Q: A phenylalanine sits in a loop of the target, a protein of the polyketide cyclase / dehydrase and lipid transport family. How does this 68-residue minibinder meet it?

Target: MEQPDVKVETDISAKPSKVWSIISNFSKWNVWHANSVRVVTSEGLPQKLYTQMAGVSVWFNLRKVKTIDEQYLEWTGSFPFTEVLLNGTRKFTLTEVSENSCKLTQEETFGGLLSFLFKSKLSTKYQIRYQLHNEKIKALAELKI

Starting binder: SKLDFLHALADASRKLVDAVVDKAAKDRRDNAGKYSDEELKEMVDQARAEHQVLINLIDEFEEDAAKQ

Structure prediction before any mutation:
Amino acid sequence: MEQPDVKVETDISAKPSKVWSIISNFSKWNVWHANSVRVVTSEGLPQKLYTQMAGVSVWFNLRKVKTIDEQYLEWTGSFPFTEVLLNGTRKFTLTEVSENSCKLTQEETFGGLLSFLFKSKLSTKYQIRYQLHNEKIKALAELKI
Amino acid sequence: SKLDFLHALADASRKLVDAVVDKAAKDRRDNAGKYSDEELKEMVDQARAEHQVLINLIDEFEEDAAKQ
Repeated sequence: MEQPDVKVETDISAKPSKVWSIISNFSKWNVWHANSVRVVTSEGLPQKLYTQMAGVSVWFNLRKVKTIDEQYLEWTGSFPFTEVLLNGTRKFTLTEVSENSCKLTQEETFGGLLSFLFKSKLSTKYQIRYQLHNEKIKALAELKI
Repeated sequence: SKLDFLHALADASRKLVDAVVDKAAKDRRDNAGKYSDEELKEMVDQARAEHQVLINLIDEFEEDAAKQ
């Protein structure tokens, strides 16, 4: 059974639909990220992720995008010039706990040579980073607006 | 060794960056029209950034090893 390189879970006292509205609004991802991030879409489909890795501004091609409304978002991002160096499959899963509560799970599995060579460092860095993102999503979802 | 492999990988990555830069310069010089100046700059900047990520991770590895 394969385990992801990163897995963070956060309980949220808000409807799954509200949490989903935050996650699926790609134009406002920078609202809940601490770091600079931008998702570029074409006709609503995510195409590129601009972000920072190891202190460097980079972007990733996004492919194999899957969504199930209010439940699931998955994509595979890769370096456009050196995919053999780095790619990753990122997943967001919303699990309903009750009418007004859910659990947000973020996972990522890295591929490529950087994952092989620096697995522990990447897993640790992105465990911390994705937990912070989950807490900010939680804070937004739990607001009374 | 892992360090020897990392240095070889960095050399290969540097050669890839050089190839991207050369291709961008050729496209502009020949006025091929395939990419705008902005697109060529973004391509070059991204190739350099991918290389720099590798270099930064190698530097962090060496720093961690030096602390042992």

A: That is the target's Phe81, and both binder helices touch it. Binder Glu50 hydrogen-bonds to the same loop, and Gln46 to target Trp59. Elsewhere, hydrophobic binder residues cover target Leu117 and Phe118, while acidic ones pair with target Lys121 and Lys125. All structures and outcomes here are computed predictions, untested by experiment.

Q: Would changing the binder's Lys2 to Leu and Gln52 to Gly tighten or loosen its grip?

A: Loosen it, the predictions say. Lys2's hydrogen bond to the backbone of target Leu117 disappears, as does Gln52's contact with target Val56. Glycine may also destabilize the second helix, but neither change can be blamed alone.

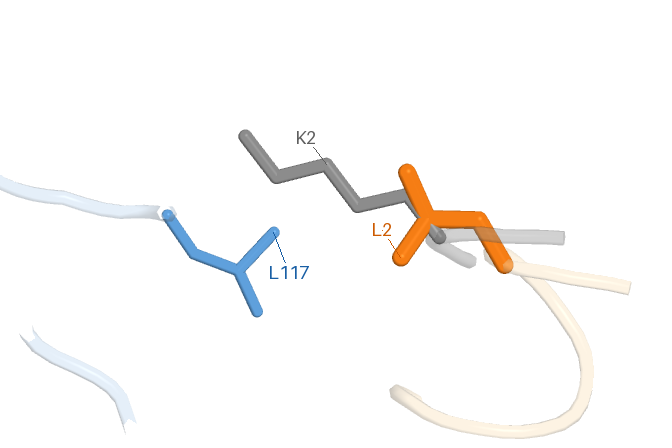
Lys2 to Leu beside target Leu117, with the old side chain gray, the new one orange and the target's residues blue. In every panel, a dashed line is a polar contact in that particular model; a bond that most other predictions lack is treated as absent in the text.

Q: Is the variant with Asp30 to Glu and Ile58 to Thr a weaker or stronger partner?

A: Apparently neither, as modelled. Position 30 has no lasting contact either way, and Ile58 only grazes target Phe118, so threonine probably gives up little.

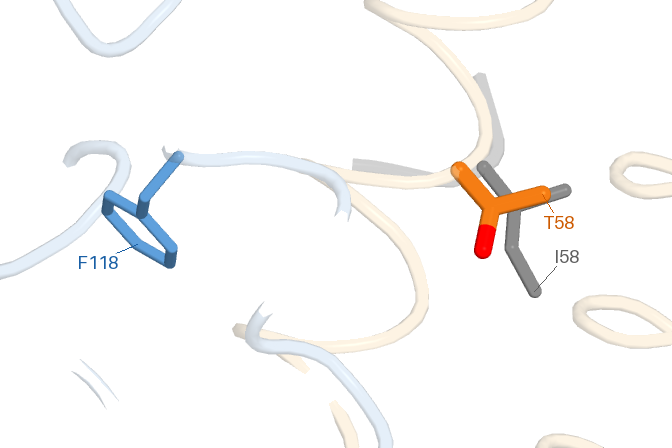
Ile58 to Thr near target Phe118.

Q: Is binding lost with Met43 to Tyr?

A: No, it's predicted to be preserved. Tyrosine keeps methionine's contact with target Phe81 and also reaches Trp59, without evident benefit. The starting sequence remains the working design.

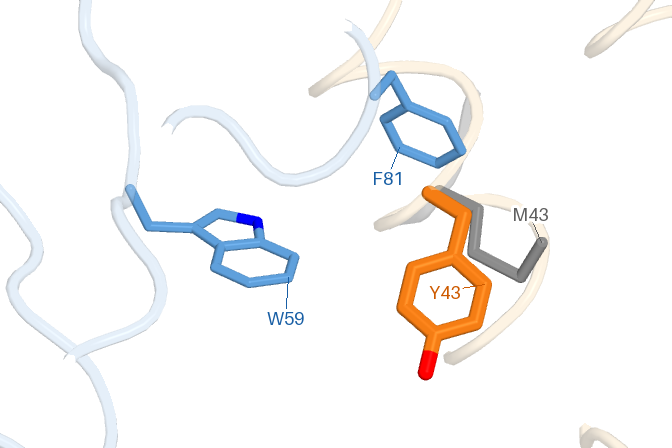
Met43 to Tyr with target Trp59 and Phe81.

Q: Which direction does affinity move with Val53 to Trp?

A: Downward, as computed. Valine rests against target Met53, Val56 and Phe79; tryptophan gives up Val56 and reaches Leu86 and Leu122. Binder Leu6 also loses target Leu117 and Phe118, suggesting that the bulky ring shifts how the binder sits.

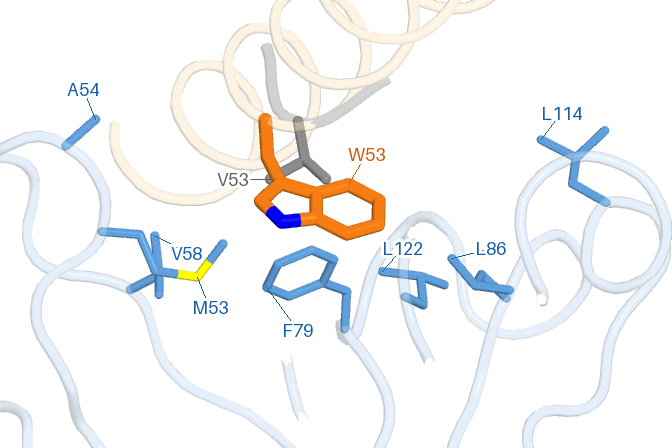
Val53 to Trp among target Met53, Phe79, Leu86 and Leu122.

Q: Would Glu50 to Val tighten or loosen the grip?

A: Loosen it greatly, by prediction. Glutamate lies along target Phe79, Pro80 and Phe81, hydrogen-bonding to the backbone of Phe81 and Thr82 and to Thr82's side chain. Valine touches only Phe79. Its side chain cannot form those bonds, which likely explains the drop.

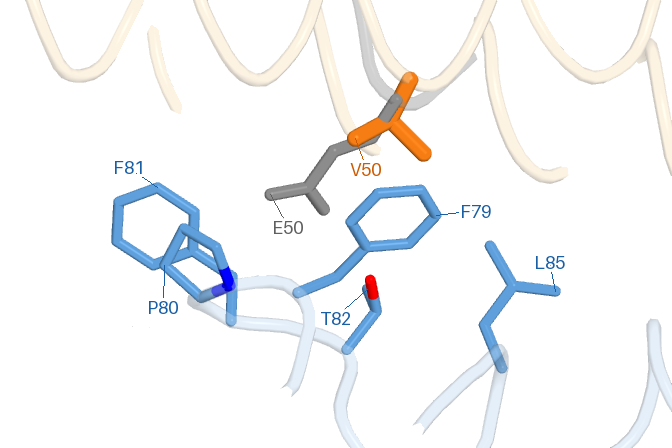
Glu50 to Val beside target Phe79, Pro80, Phe81 and Thr82.

Q: Do Val20 to Phe and Glu42 to Ser make a weaker or stronger partner?

A: Neither, it appears from the predictions. Phenylalanine touches target Phe81 as valine does, while serine drops Glu42's hydrogen bond to target Tyr50. That bond may be worth little, or the changes may offset each other.

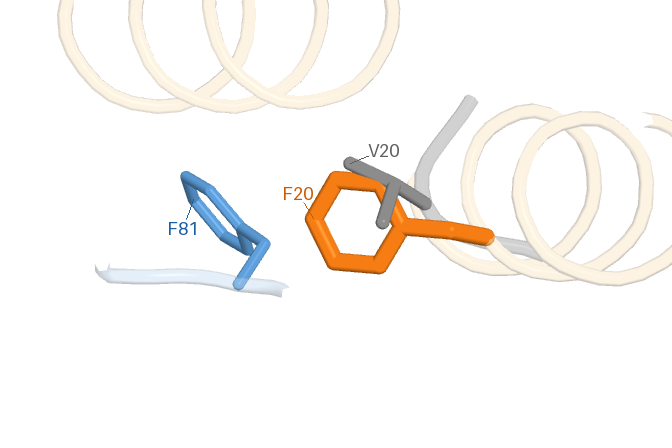
Val20 to Phe next to target Phe81.

Q: Is binding lost with His7 to Gln and Gln52 to Glu?

A: Yes, predicted binding declines. Position 7 has no stable contact before or after, and position 52 keeps touching target Val56. Binder Phe5 and Leu6 trade target Leu117 for Phe116, but the contacts don't establish a cause.

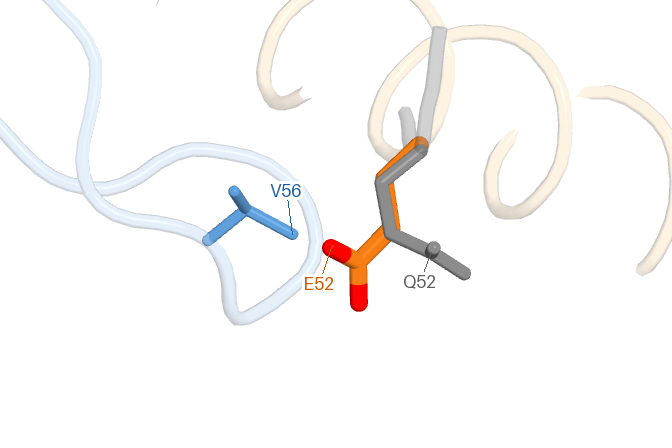
Gln52 to Glu beside target Val56.

Q: Which way does affinity move with Leu9 to Val and Leu16 to Ser?

A: Nowhere; it's predicted to stay put. Both changes shrink side chains on the first helix. Position 9 moves from target Leu85 to Leu113, and where Leu16 rests on target Phe81 and Thr82, serine only brushes Thr82. These leucines may contribute little here, or a new contact between binder Leu54 and target Leu114 may compensate.

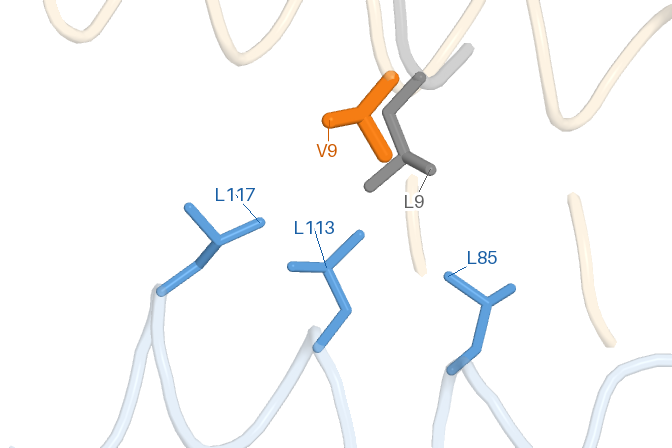
Leu9 to Val among target Leu85, Leu113 and Leu117.

Q: Would Leu6 to Arg tighten or loosen the grip?

A: Loosen it, in the model. Arginine retains leucine's contacts with target Leu117 and Phe118, and hydrogen-bonds to Leu117's backbone while binder Lys2 stops doing so. Placing a charge against this oily patch plausibly costs more than the bond returns.

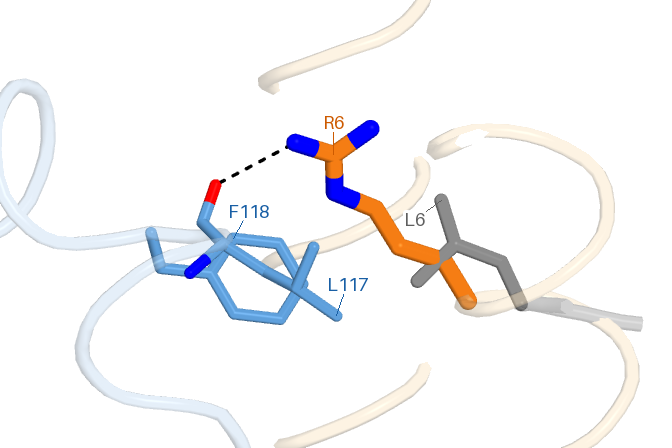
Leu6 to Arg with target Leu117 and Phe118.

Q: Is the His51 to Lys variant a weaker or stronger partner?

A: Stronger, as computed, and Lys51 enters the working design. Neither residue holds a contact with the target, so the effect seems indirect. On the binder's first helix, Lys2, Phe5 and Leu6 lose contacts with target Leu117, Leu9 picks it up, and Leu16 gains target Leu85 and Leu114. The contacts don't reveal why lysine brings this about.

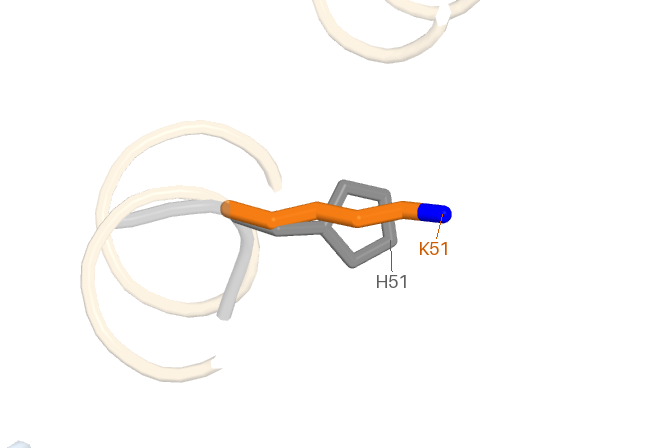
His51 to Lys, with no target residue near enough to draw.

Q: On that background, is binding lost with Asp30 to Glu?

A: No, it's preserved, by prediction. The side chain lengthens but keeps its charge and still doesn't engage the target. Binder Leu57 and Glu60 stop resting against target Leu122 and Lys121, respectively, at no clear cost. Asp30 stays.

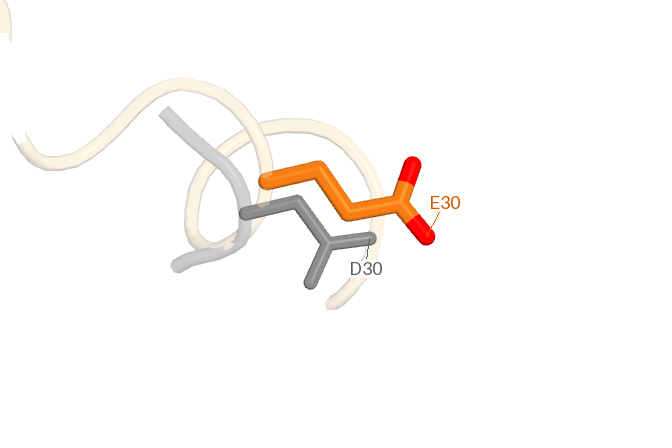
Asp30 to Glu, too far from the target for any of its residues to appear.

Q: Where does affinity go with Leu57 to Val?

A: It's expected to go down. Leucine touches target Ala54, Phe118 and Leu122; valine keeps Phe118 but exchanges the others for Leu117. A shorter side chain that branches near the backbone probably spans this space poorly, and it is less suited to a helix.

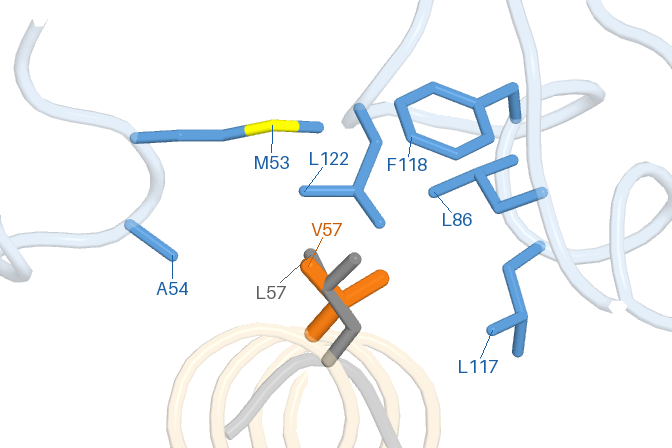
Leu57 to Val among target Ala54, Leu117, Phe118 and Leu122.

Q: Would Arg28 to Ile and Leu54 to Phe tighten or loosen the grip?

A: Tighten it, as modelled, and both join the working design. Isoleucine stays against target Phe81 while giving up arginine's hydrogen bond to the Pro80 backbone. Phenylalanine keeps leucine's contacts with target Thr82, Leu85, Leu86 and Phe118, and adds Phe79. Both may improve the hydrophobic fit, but this step can't divide the credit.

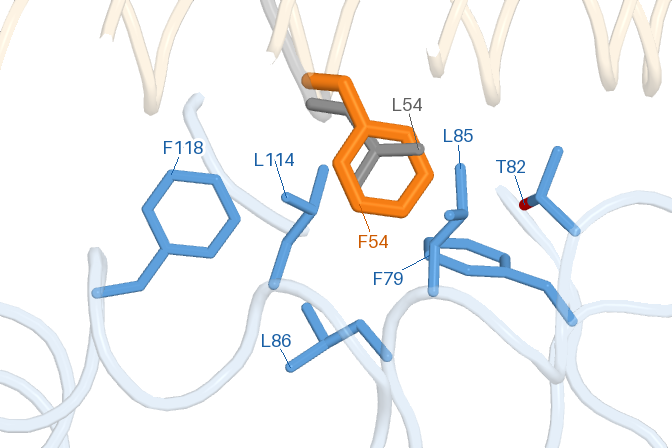
Leu54 to Phe among target Phe79, Thr82, Leu85, Leu86 and Phe118.

Q: Is the Glu50 to Leu variant a weaker or stronger partner?

A: Far weaker, the predictions say. Leucine is closer to glutamate's size than valine is, yet it too keeps only target Phe79 and forfeits the hydrogen bonds to Phe81 and Thr82. Binder Gln46 also loses a bond to target Trp59. Size alone seems no substitute for the carboxylate.

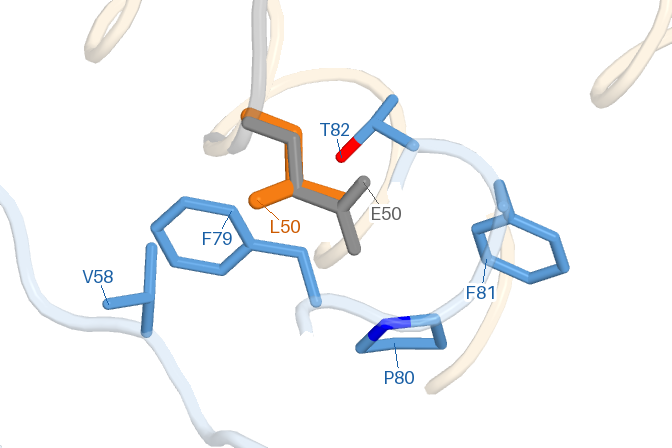
Glu50 to Leu beside target Phe79, Phe81 and Thr82.

Q: Is binding lost with Leu57 to Met?

A: No, computed binding is preserved. Methionine holds on to target Phe118 and swaps Ala54 for Met53. Its length apparently provides the reach that valine lacks, but the working design keeps leucine.

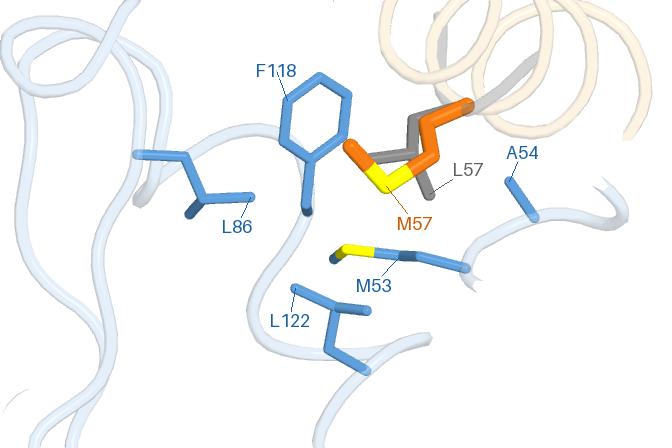
Leu57 to Met with target Met53, Ala54 and Phe118.

Q: Which direction does affinity move with Glu42 to Tyr?

A: Nowhere; modelled affinity stays about level. The hydrogen bond to target Tyr50 goes, and the new ring leans on target Trp59, which loses a bond to binder Gln46. Glu42 again looks replaceable, though it stays.

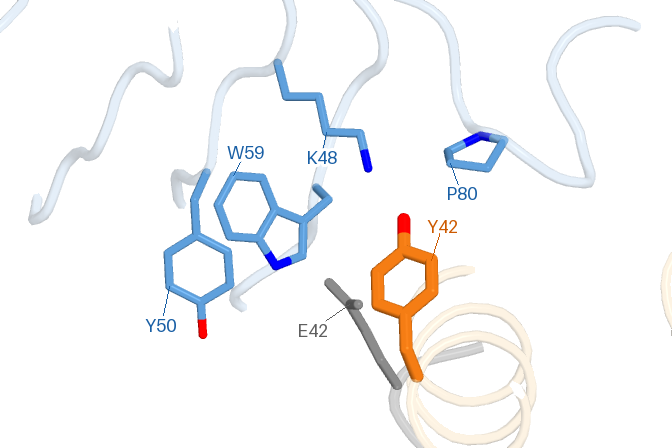
Glu42 to Tyr near target Tyr50 and Trp59.

Q: Would Glu50 to Tyr tighten or loosen the grip?

A: Loosen it sharply, by prediction. The tyrosine touches target Val58, Phe79 and Pro80 and hydrogen-bonds to Trp59's backbone, but glutamate's bonds to Phe81 and Thr82 are gone. A hydrogen bond elsewhere apparently cannot replace those to the loop.

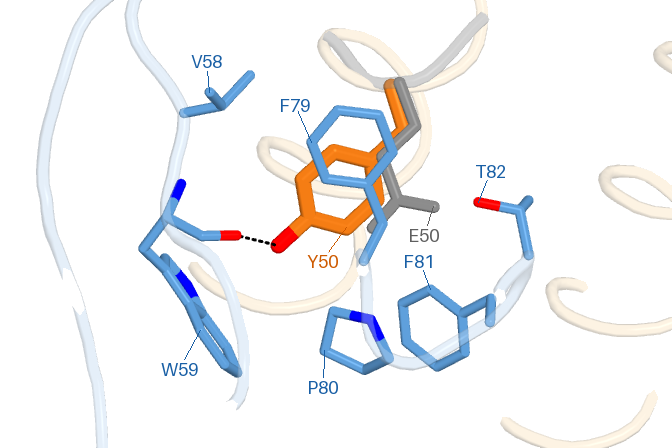
Glu50 to Tyr among target Val58, Trp59, Phe79, Phe81 and Thr82.

Q: Do Val53 to Thr and Phe54 to Leu make a weaker or stronger partner?

A: Neither is expected, and the changes aren't kept. Threonine, similar to valine in shape, retains target Met53 and Phe79 but loses Val56. Leucine gives up the ring's contact with target Phe79. That this is tolerated cautions against crediting Phe54 alone for the earlier gain.

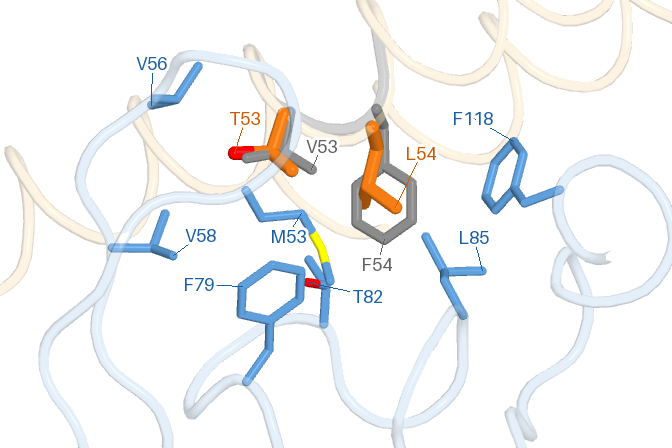
Val53 to Thr and Phe54 to Leu with target Met53, Val56, Phe79 and Phe118.

Q: Which design comes out best overall?

A: The one carrying Arg28 to Ile, His51 to Lys and Leu54 to Phe. It is predicted to bind far better than the start, and its interface is modelled with confidence.

Final binder: SKLDFLHALADASRKLVDAVVDKAAKDIRDNAGKYSDEELKEMVDQARAEKQVFINLIDEFEEDAAKQ

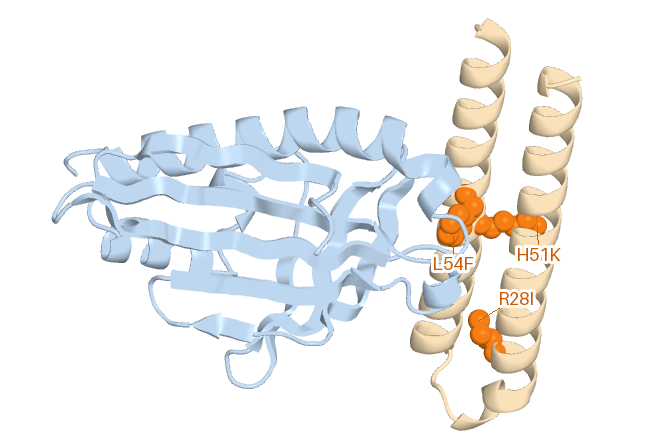
The final complex, with the target pale blue, the binder pale orange and the side chains that differ from the start as orange spheres.

Q: So what does this target want from a binder?

A: Above all, the predictions favor glutamate at binder position 50, hydrogen-bonded to the target loop at Phe81 and Thr82. Around it they favor hydrophobic side chains of suitable size: a compact one at 53, where threonine also appears tolerated, phenylalanine or leucine at 54, and leucine or methionine at 57 against target Phe118. They also favor Ile28, in combination with Phe54, and Lys51, despite its lack of direct contact.

The modelled interface further rests on binder Leu9 and Leu16 against target leucines, Gln46 bonded to target Trp59, and Glu60 and Asp64 paired with target lysines. None is changed in isolation, and 9 and 16 tolerate shrinking together in the starting design. Positions 30, 42 and 43 look permissive.

The predictions argue against tryptophan at 53, valine at 57, arginine at 6 and, less certainly, replacing Gln52. Most strongly, they argue against trading Glu50 for an aliphatic or aromatic side chain.